The target is a MarR family transcriptional regulator from Pseudomonas, possibly a single domain of the full protein. Its binding site spans helices, strands and adjoining loops, and the binder is a nanobody.

Target sequence: MEAFFFGYQAFTAKADEMLERRGLSRVHQRIVFFIGRYPDLSVKELLDRLGVSKQALNMPLRQLTEMGLVQGVASPTDKRKRLLCLTPDGTSLEESLRREQVKLLQKAFAQAGEAAVDGWMAVNRALGDSRQA

Starting nanobody: QVQLVESGGGLVQAGGSLRLSCAASGFISSNGIMHWYRQAPGKEREWVAAIALEDDRTHYADSVKGRFTISRDNAKNTVYLQMNSLKPEDTAVYYCNVMNWEDDEILDSYWGQGTQVTVSS

Modelled complex:
């Protein structure tokens, strides 16, 4: 239990530092992640994926738009519908955060060895499958 | 319902200055956000600067900090982009954008037609 907790803290530490330098937090990282992963995401769909209230989303989303990291685009089929996308700066931020987390994993995998990586993957797959069952 | 008209673009030598204007007509929310974007040929549209209409908070892309200044004239519903120390890489079509923002949702986003800025070396 402790290893999983401290592993997660290590996994997020560099990304949290990068976000904090910009006045941002993990909620902003989650927002840019989902907008970047799912093209043409609406605000309603973003709320559903984050599992947060509209009140909890409004200020972080506004901050991202004011900083030119996220933009709203009118739907081509419904002008009242707003689709969200990352700006190039927003994409750069999301990619840099993800790259640091990948670097940490790659270093840990190299230190732990192939058998340990296979075990780690198997455990995580089992955890993921139990949520589907 | 909101129309945006950019002006002030043109040809300028490197190191020169230009001032772009974006005149808005129609309703803009008191806490809306106005942006400048630019798009060079063959590249994606790039964010440049923003001004929050509530309190004139300003934000700039790193590539233009210290060179560009966004400002506005409330009486004329106009936003400006003062561009100093221009470089050839600033060559682009510059677009004005407004997001009408209300307390609990984004309502509308409007774009102008753009104004060409060309910086020769």
């Amino acid at each position: 239990m402790e290893a999983f907790f401290f592993g997660y803290q290590a996994f997020t530490a560099k990304a949290d530092e990068m976000l904090e330098r910009r006045g941002l937090s993990r909620v902003h990282q989650r927002i840019v992640f989902f907008i970047g992963r799912y093209p043409d995401l609406s605000v309603k769909e973003l709320l559903d994926r984050l599992g947060v209230s509209k009140q909890a989303l409004n200020m972080p989303l506004r901050q991202l738009t004011e900083m030119g990291l996220v933009q709203g685009v009118a739907s081509p089929t419904d002008k009242r519908k707003r689709l969200l996308c990352l700006t190039p700066d927003g994409t750069s931020l999301e990619e840099s955060l993800r790259r640091e987390q990948v670097k940490l994993l790659q270093k840990a995998f190299a230190q732990a060895g192939e058998a340990a990586v296979d075990g780690w993957m198997a455990v995580n797959r089992a955890l993921g499958d139990s949520r589907q069952a | 319902q909101v129309q945006l008209v950019e002006s002030g673009g043109g040809l300028v030598q490197a190191g020169g200055s230009l001032r772009l204007s974006c005149a808005a007509s129609g309703f803009i929310s008191s806490n809306g956000i106005m942006h400048w974007y630019r798009q060079a040929p063959g590249k994606e549209r790039e964010w440049v600067a923003a001004i929050a209409l509530e309190d004139d908070r300003t934000h700039y892309a790193d590539s233009v900090k210290g060179r560009f200044t966004i400002s506005r004239d409330n009486a004329k519903n106009t936003v400006y982009l003062q561009m100093n120390s221009l470089k050839p890489e600033d060559t682009a079509v510059y677009y004005c954008n407004v997001m009408n923002w209300e307390d609990d949702e984004i309502l509308d986003s409007y774009w102008g037609q753009g104004t060409q800025v060309t910086v020769s070396s």

Numbering runs sequentially along each chain. All structures and binding outcomes here come from computation, not measurement.

Initially, the nanobody's CDR1 and CDR2 meet the target helix bearing R62 and E66, CDR3 reaches from that helix to target K54 and R82, and the framework rests against target M67, G68 and P88. Each design is compared with the reference, the best design up to that point.

## Design 1: N31T

The CDR1 replacement N31T is predicted to improve binding. Both residues hydrogen-bond to target R62 through their backbone, so the local contacts do not explain the gain. Elsewhere, framework W47 adds a backbone hydrogen bond to target D89. This design becomes the reference.

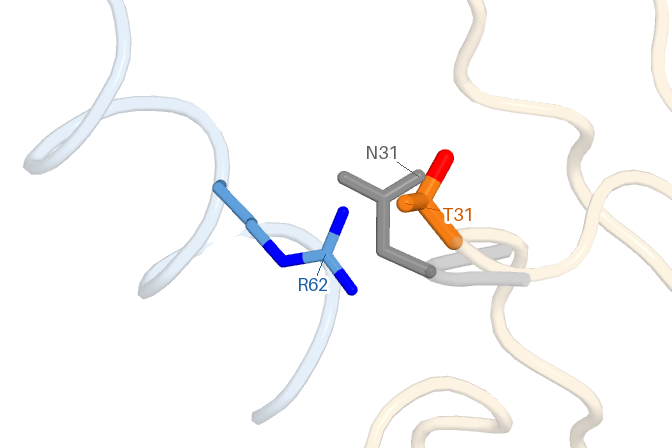
N31T beside target R62, with the old side chain gray, the new one orange and target residues blue. Only one of the repeated predictions is pictured each time, with dashes for its possible hydrogen bonds; the text goes by what most predictions agree on, which may be fewer bonds.

## Design 2: H35K

H35K, also in CDR1, is predicted to weaken binding sharply. Histidine packs against target E66, whereas the lysine design has no reliable modelled pose. Although lysine complements glutamate in charge, its flexible chain may be a poor substitute for a compact ring. H35 stays.

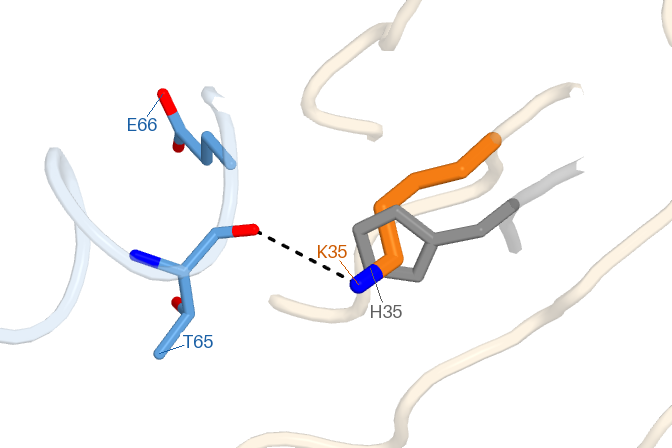
H35K with target T65 and E66.

## Design 3: H59Y

In CDR2, H59Y is predicted to destabilize the complex severely. Histidine both packs against target E66 and hydrogen-bonds to it. With tyrosine, no dependable placement emerges, perhaps because the longer side chain cannot reproduce that geometry. H59 is retained.

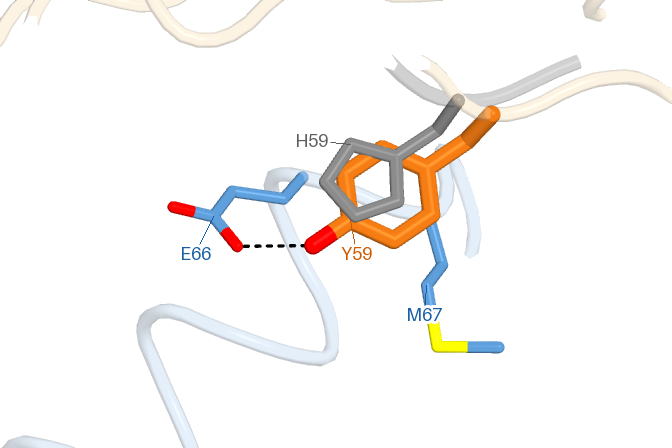
H59Y with target E66 and M67.

## Design 4: A52L, W101F, D104N

Combining A52L in CDR2 with W101F and D104N in CDR3 is predicted to impair binding greatly. In the reference, A52 grazes target R62 and E66, W101 lies against target L61, R62 and T65, and D104 meets target N58. The new design's pose is uncertain, and no single replacement can be blamed. None is kept.

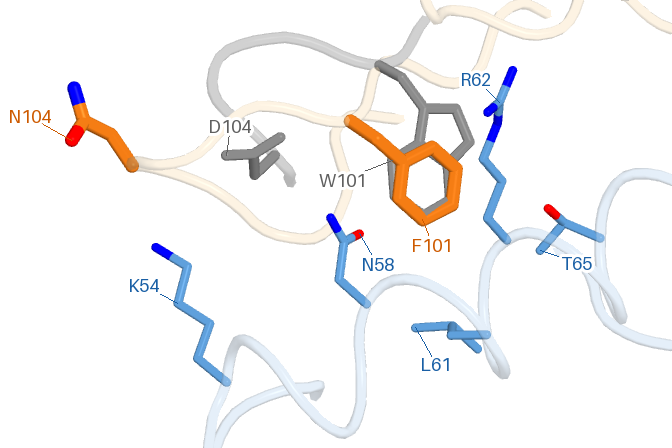
W101F and D104N with target K54, N58, L61, R62 and T65.

## Design 5: E54Y

The CDR2 replacement E54Y is predicted to diminish binding drastically. Glutamate makes only glancing contact with target R62, yet the tyrosine design finds no convincing pose. So faint a contact explains little, though a negative charge near the arginine may matter. E54 remains.

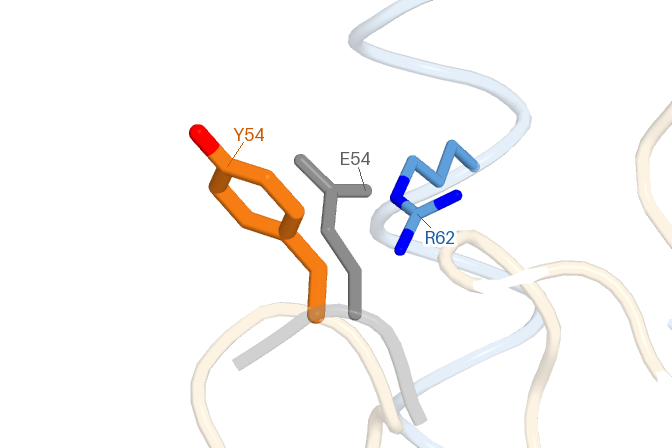
E54Y near target R62.

## Design 6: M99Q

M99Q in CDR3 is predicted to strengthen binding greatly. Methionine packs against target T65 and Q71, while glutamine hydrogen-bonds to the backbone of target G72. Its amide probably satisfies a polar group on the strand that methionine cannot. Nearby, binder N97 gains a hydrogen bond to target Q71, D108 bonds to the backbone of target A74, and I106 packs against target L84. This is the new reference.

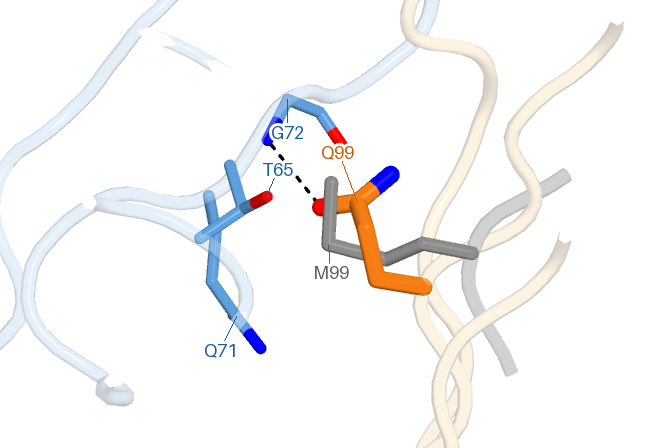
M99Q with target T65, Q71 and G72.

## Design 7: S29F, W101F, L107G

S29F in CDR1, with W101F and L107G in CDR3, is predicted to leave binding essentially unchanged. Position 29 has no lasting target contact, and position 107 only brushes the target, before or after. F101 keeps target R62 and T65 but loses L61. Phenylalanine thus seems tolerable here, at least in this combination. The reference stands.

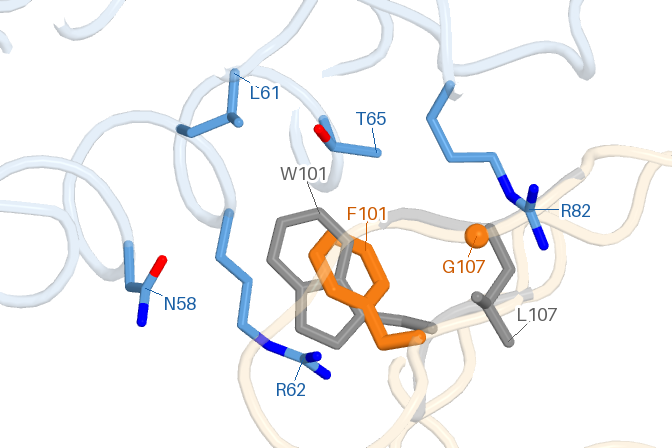
W101F and L107G with target N58, L61, R62, T65 and R82.

## Design 8: A52V, L107G, D108F

Together, A52V in CDR2 and L107G and D108F in CDR3 are predicted to boost binding. Valine packs against target E66, which alanine only grazed, while position 107 remains peripheral. F108 trades aspartate's hydrogen bond to the target A74 backbone for broad packing against target V73, A74, R80, K81 and R82. An aromatic ring plausibly suits these small nonpolar residues and the aliphatic stems of the basic ones. Binder S109 also replaces N97 as the hydrogen-bond partner of target Q71. Credit cannot be divided among the replacements, and all three enter the reference.

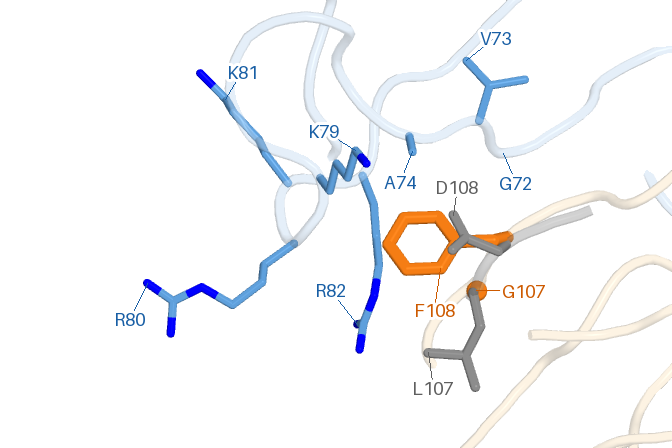
D108F and L107G with target G72, V73, A74 and K79 to R82.

## Design 9: G107I

G107I is predicted to weaken binding substantially. Unlike glycine, isoleucine packs against target G72 and makes a backbone hydrogen bond to target R82. However, binder I106 loses target G72 and L84, and I33 loses target R62. Since earlier references accommodated leucine here, branching next to the backbone may be more disruptive than size alone. G107 stays.

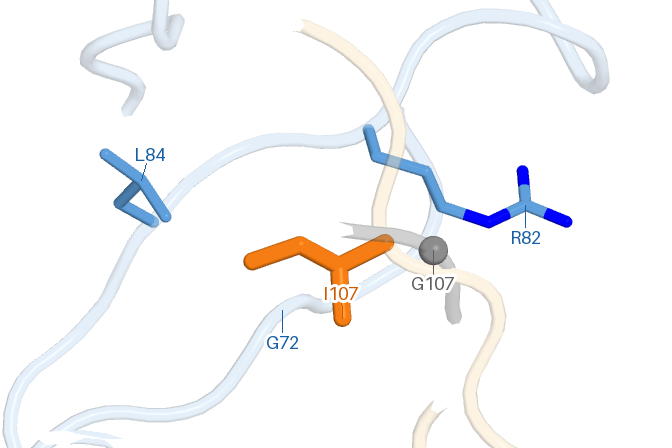
G107I with target G72, R82 and L84.

## Design 10: N97T

At the base of CDR3, N97T is predicted to impair binding. Asparagine lightly touches target Q71, whereas threonine makes no persistent contact. Binder S109 also loses its hold on Q71, though it gains a hydrogen bond to the target G72 backbone. Asparagine may help organize this polar cluster, and it is retained.

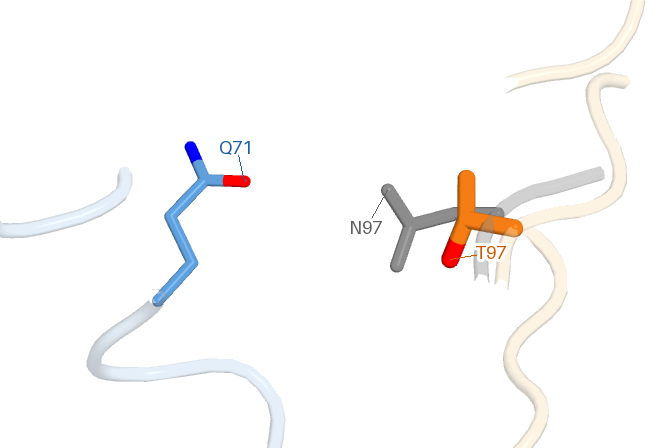
N97T near target Q71.

## Design 11: I33V, D104G, S109Q

I33V in CDR1, combined with D104G and S109Q in CDR3, is predicted to diminish binding. The shorter valine keeps target E66 but loses R62 and T65. G104 lacks the backbone hydrogen bond to target N58. Q109 still engages target Q71 but loses the backbone pairing with G72, and binder F108 slips from target V73 and K81. Any of these losses could contribute, and the reference is unchanged.

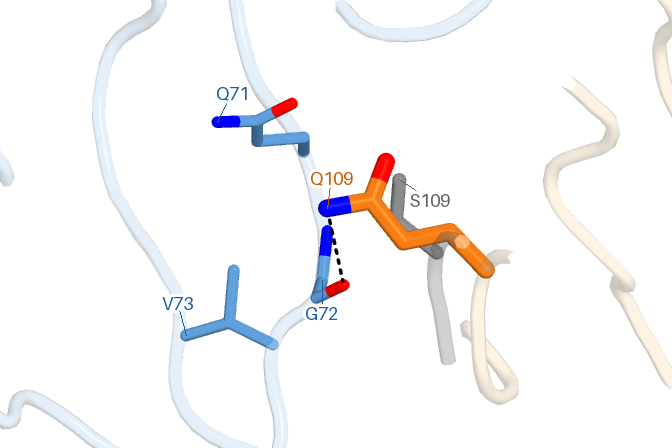
S109Q with target Q71, G72 and V73.

## Design 12: G32L, I33L, F108Y

G32L and I33L in CDR1, with F108Y in CDR3, are predicted to destabilize the complex. Positions 32 and 33 both lose touch with target R62, as does the backbone of binder T31. Y108 gains a hydrogen bond to the backbone of target K79 but no longer packs against R80 and K81. Either loop could be responsible, and the replacements are dropped.

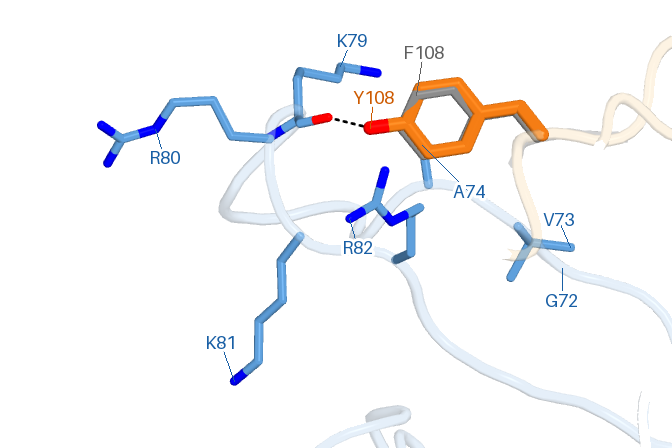
F108Y with target G72, V73, A74 and K79 to R82.

## Design 13: Q99N

Q99N is predicted to have little effect on binding. Asparagine preserves the hydrogen bond to the target G72 backbone and also packs against target T65. Compared with methionine, this suggests that the amide matters more than side-chain length. Q99 remains in the reference.

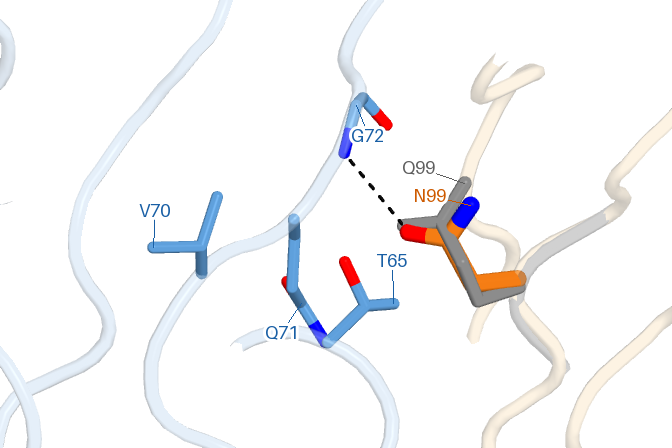
Q99N with target T65, V70, Q71 and G72.

## Design 14: G107A

With G107A, predicted binding holds steady. Alanine, like glycine, only skims the target strands. Binder S109 exchanges target Q71 for a hydrogen bond to the G72 backbone, and binder E102 gains a salt bridge to target R82. A methyl group apparently fits where isoleucine does not, but G107 is kept.

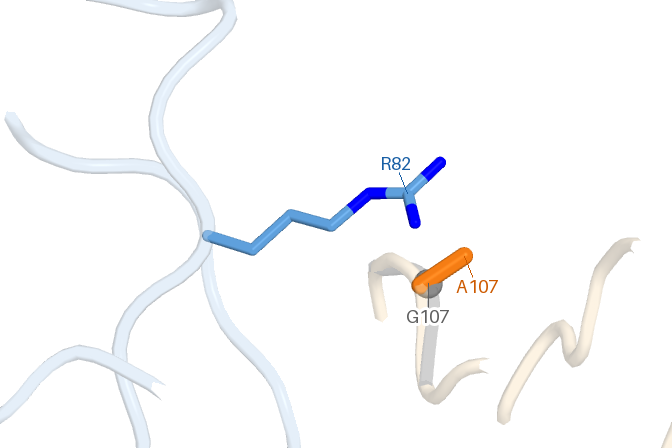
G107A near target R82.

## Design 15: S109G

S109G is predicted to weaken binding. Glycine maintains the backbone pairing with target G72 but loses serine's packing and hydrogen bond with target Q71, even as binder N97 bonds to Q71 instead. Because design 14 tolerates losing those contacts, added backbone flexibility may also contribute. S109 stays.

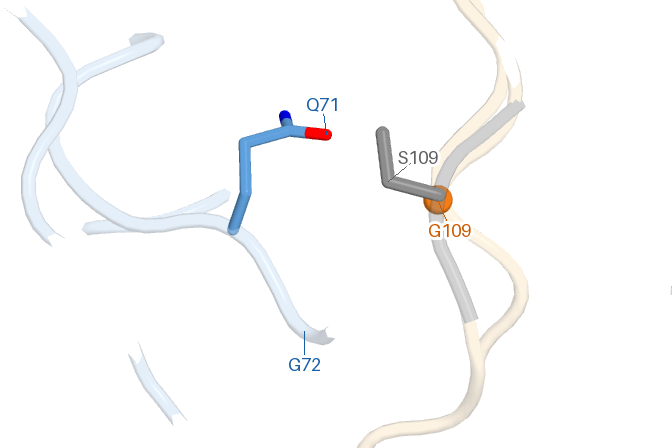
S109G with target Q71 and G72.

## Design 16: R57Y, E105P, I106L

R57Y in CDR2, with E105P and I106L in CDR3, is predicted to impair binding severely. In the reference, R57 forms a salt bridge to target E66 despite lying near the like-charged R62. E105 pairs with target K54 and R82, and I106 packs against target T65, G72 and L84. The new design yields no trustworthy pose. Lost charge pairs and proline's rigidity are plausible causes that cannot be separated here. None of the replacements is kept.

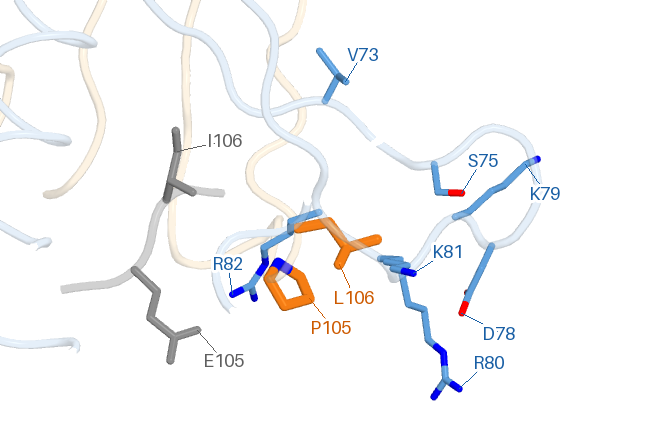
I106L and E105P overlaid on the reference pose, with target V73, S75 and D78 to R82.

## What the predictions favor

Design 8 is the best overall, carrying N31T, A52V, M99Q, L107G and D108F. Its modelled interface is confident, and it is predicted to bind far more strongly than the starting nanobody.

Final nanobody: QVQLVESGGGLVQAGGSLRLSCAASGFISSTGIMHWYRQAPGKEREWVAAIVLEDDRTHYADSVKGRFTISRDNAKNTVYLQMNSLKPEDTAVYYCNVQNWEDDEIGFSYWGQGTQVTVSS

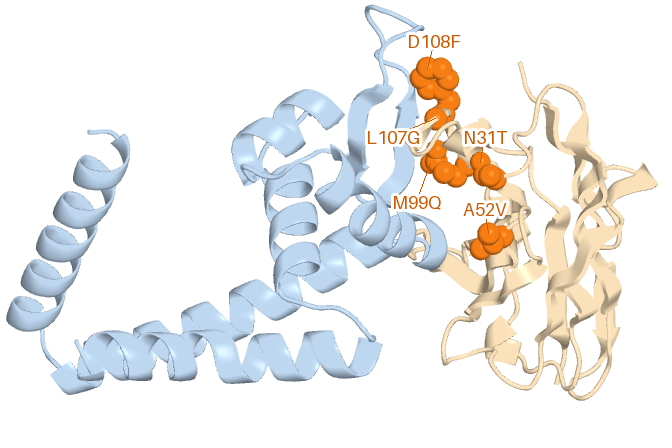
The final complex, with the target pale blue, the binder pale orange and side chains that differ from the start as orange spheres.

Against the target helix bearing R62, T65 and E66, the predictions favor histidines at binder positions 35 and 59, threonine at 31 and glutamate at 54. The best design also covers this helix with nonpolar I33, V52 and W101 and pairs R57 with target E66, although these positions vary only in combinations.

Along the target strand at Q71 and G72, the predictions favor an amide at binder position 99, asparagine at 97 and serine at 109. Glycine or alanine suits 107. Beside it, F108 covers the target's V73 to R82 hairpin, I106 packs on target L84, and acidic E105 meets target K54 and R82, again without being tested singly.

The replacements most clearly to avoid are lysine at binder position 35, tyrosine at 54 or 59, and isoleucine at 107, followed by threonine at 97 and glycine at 109.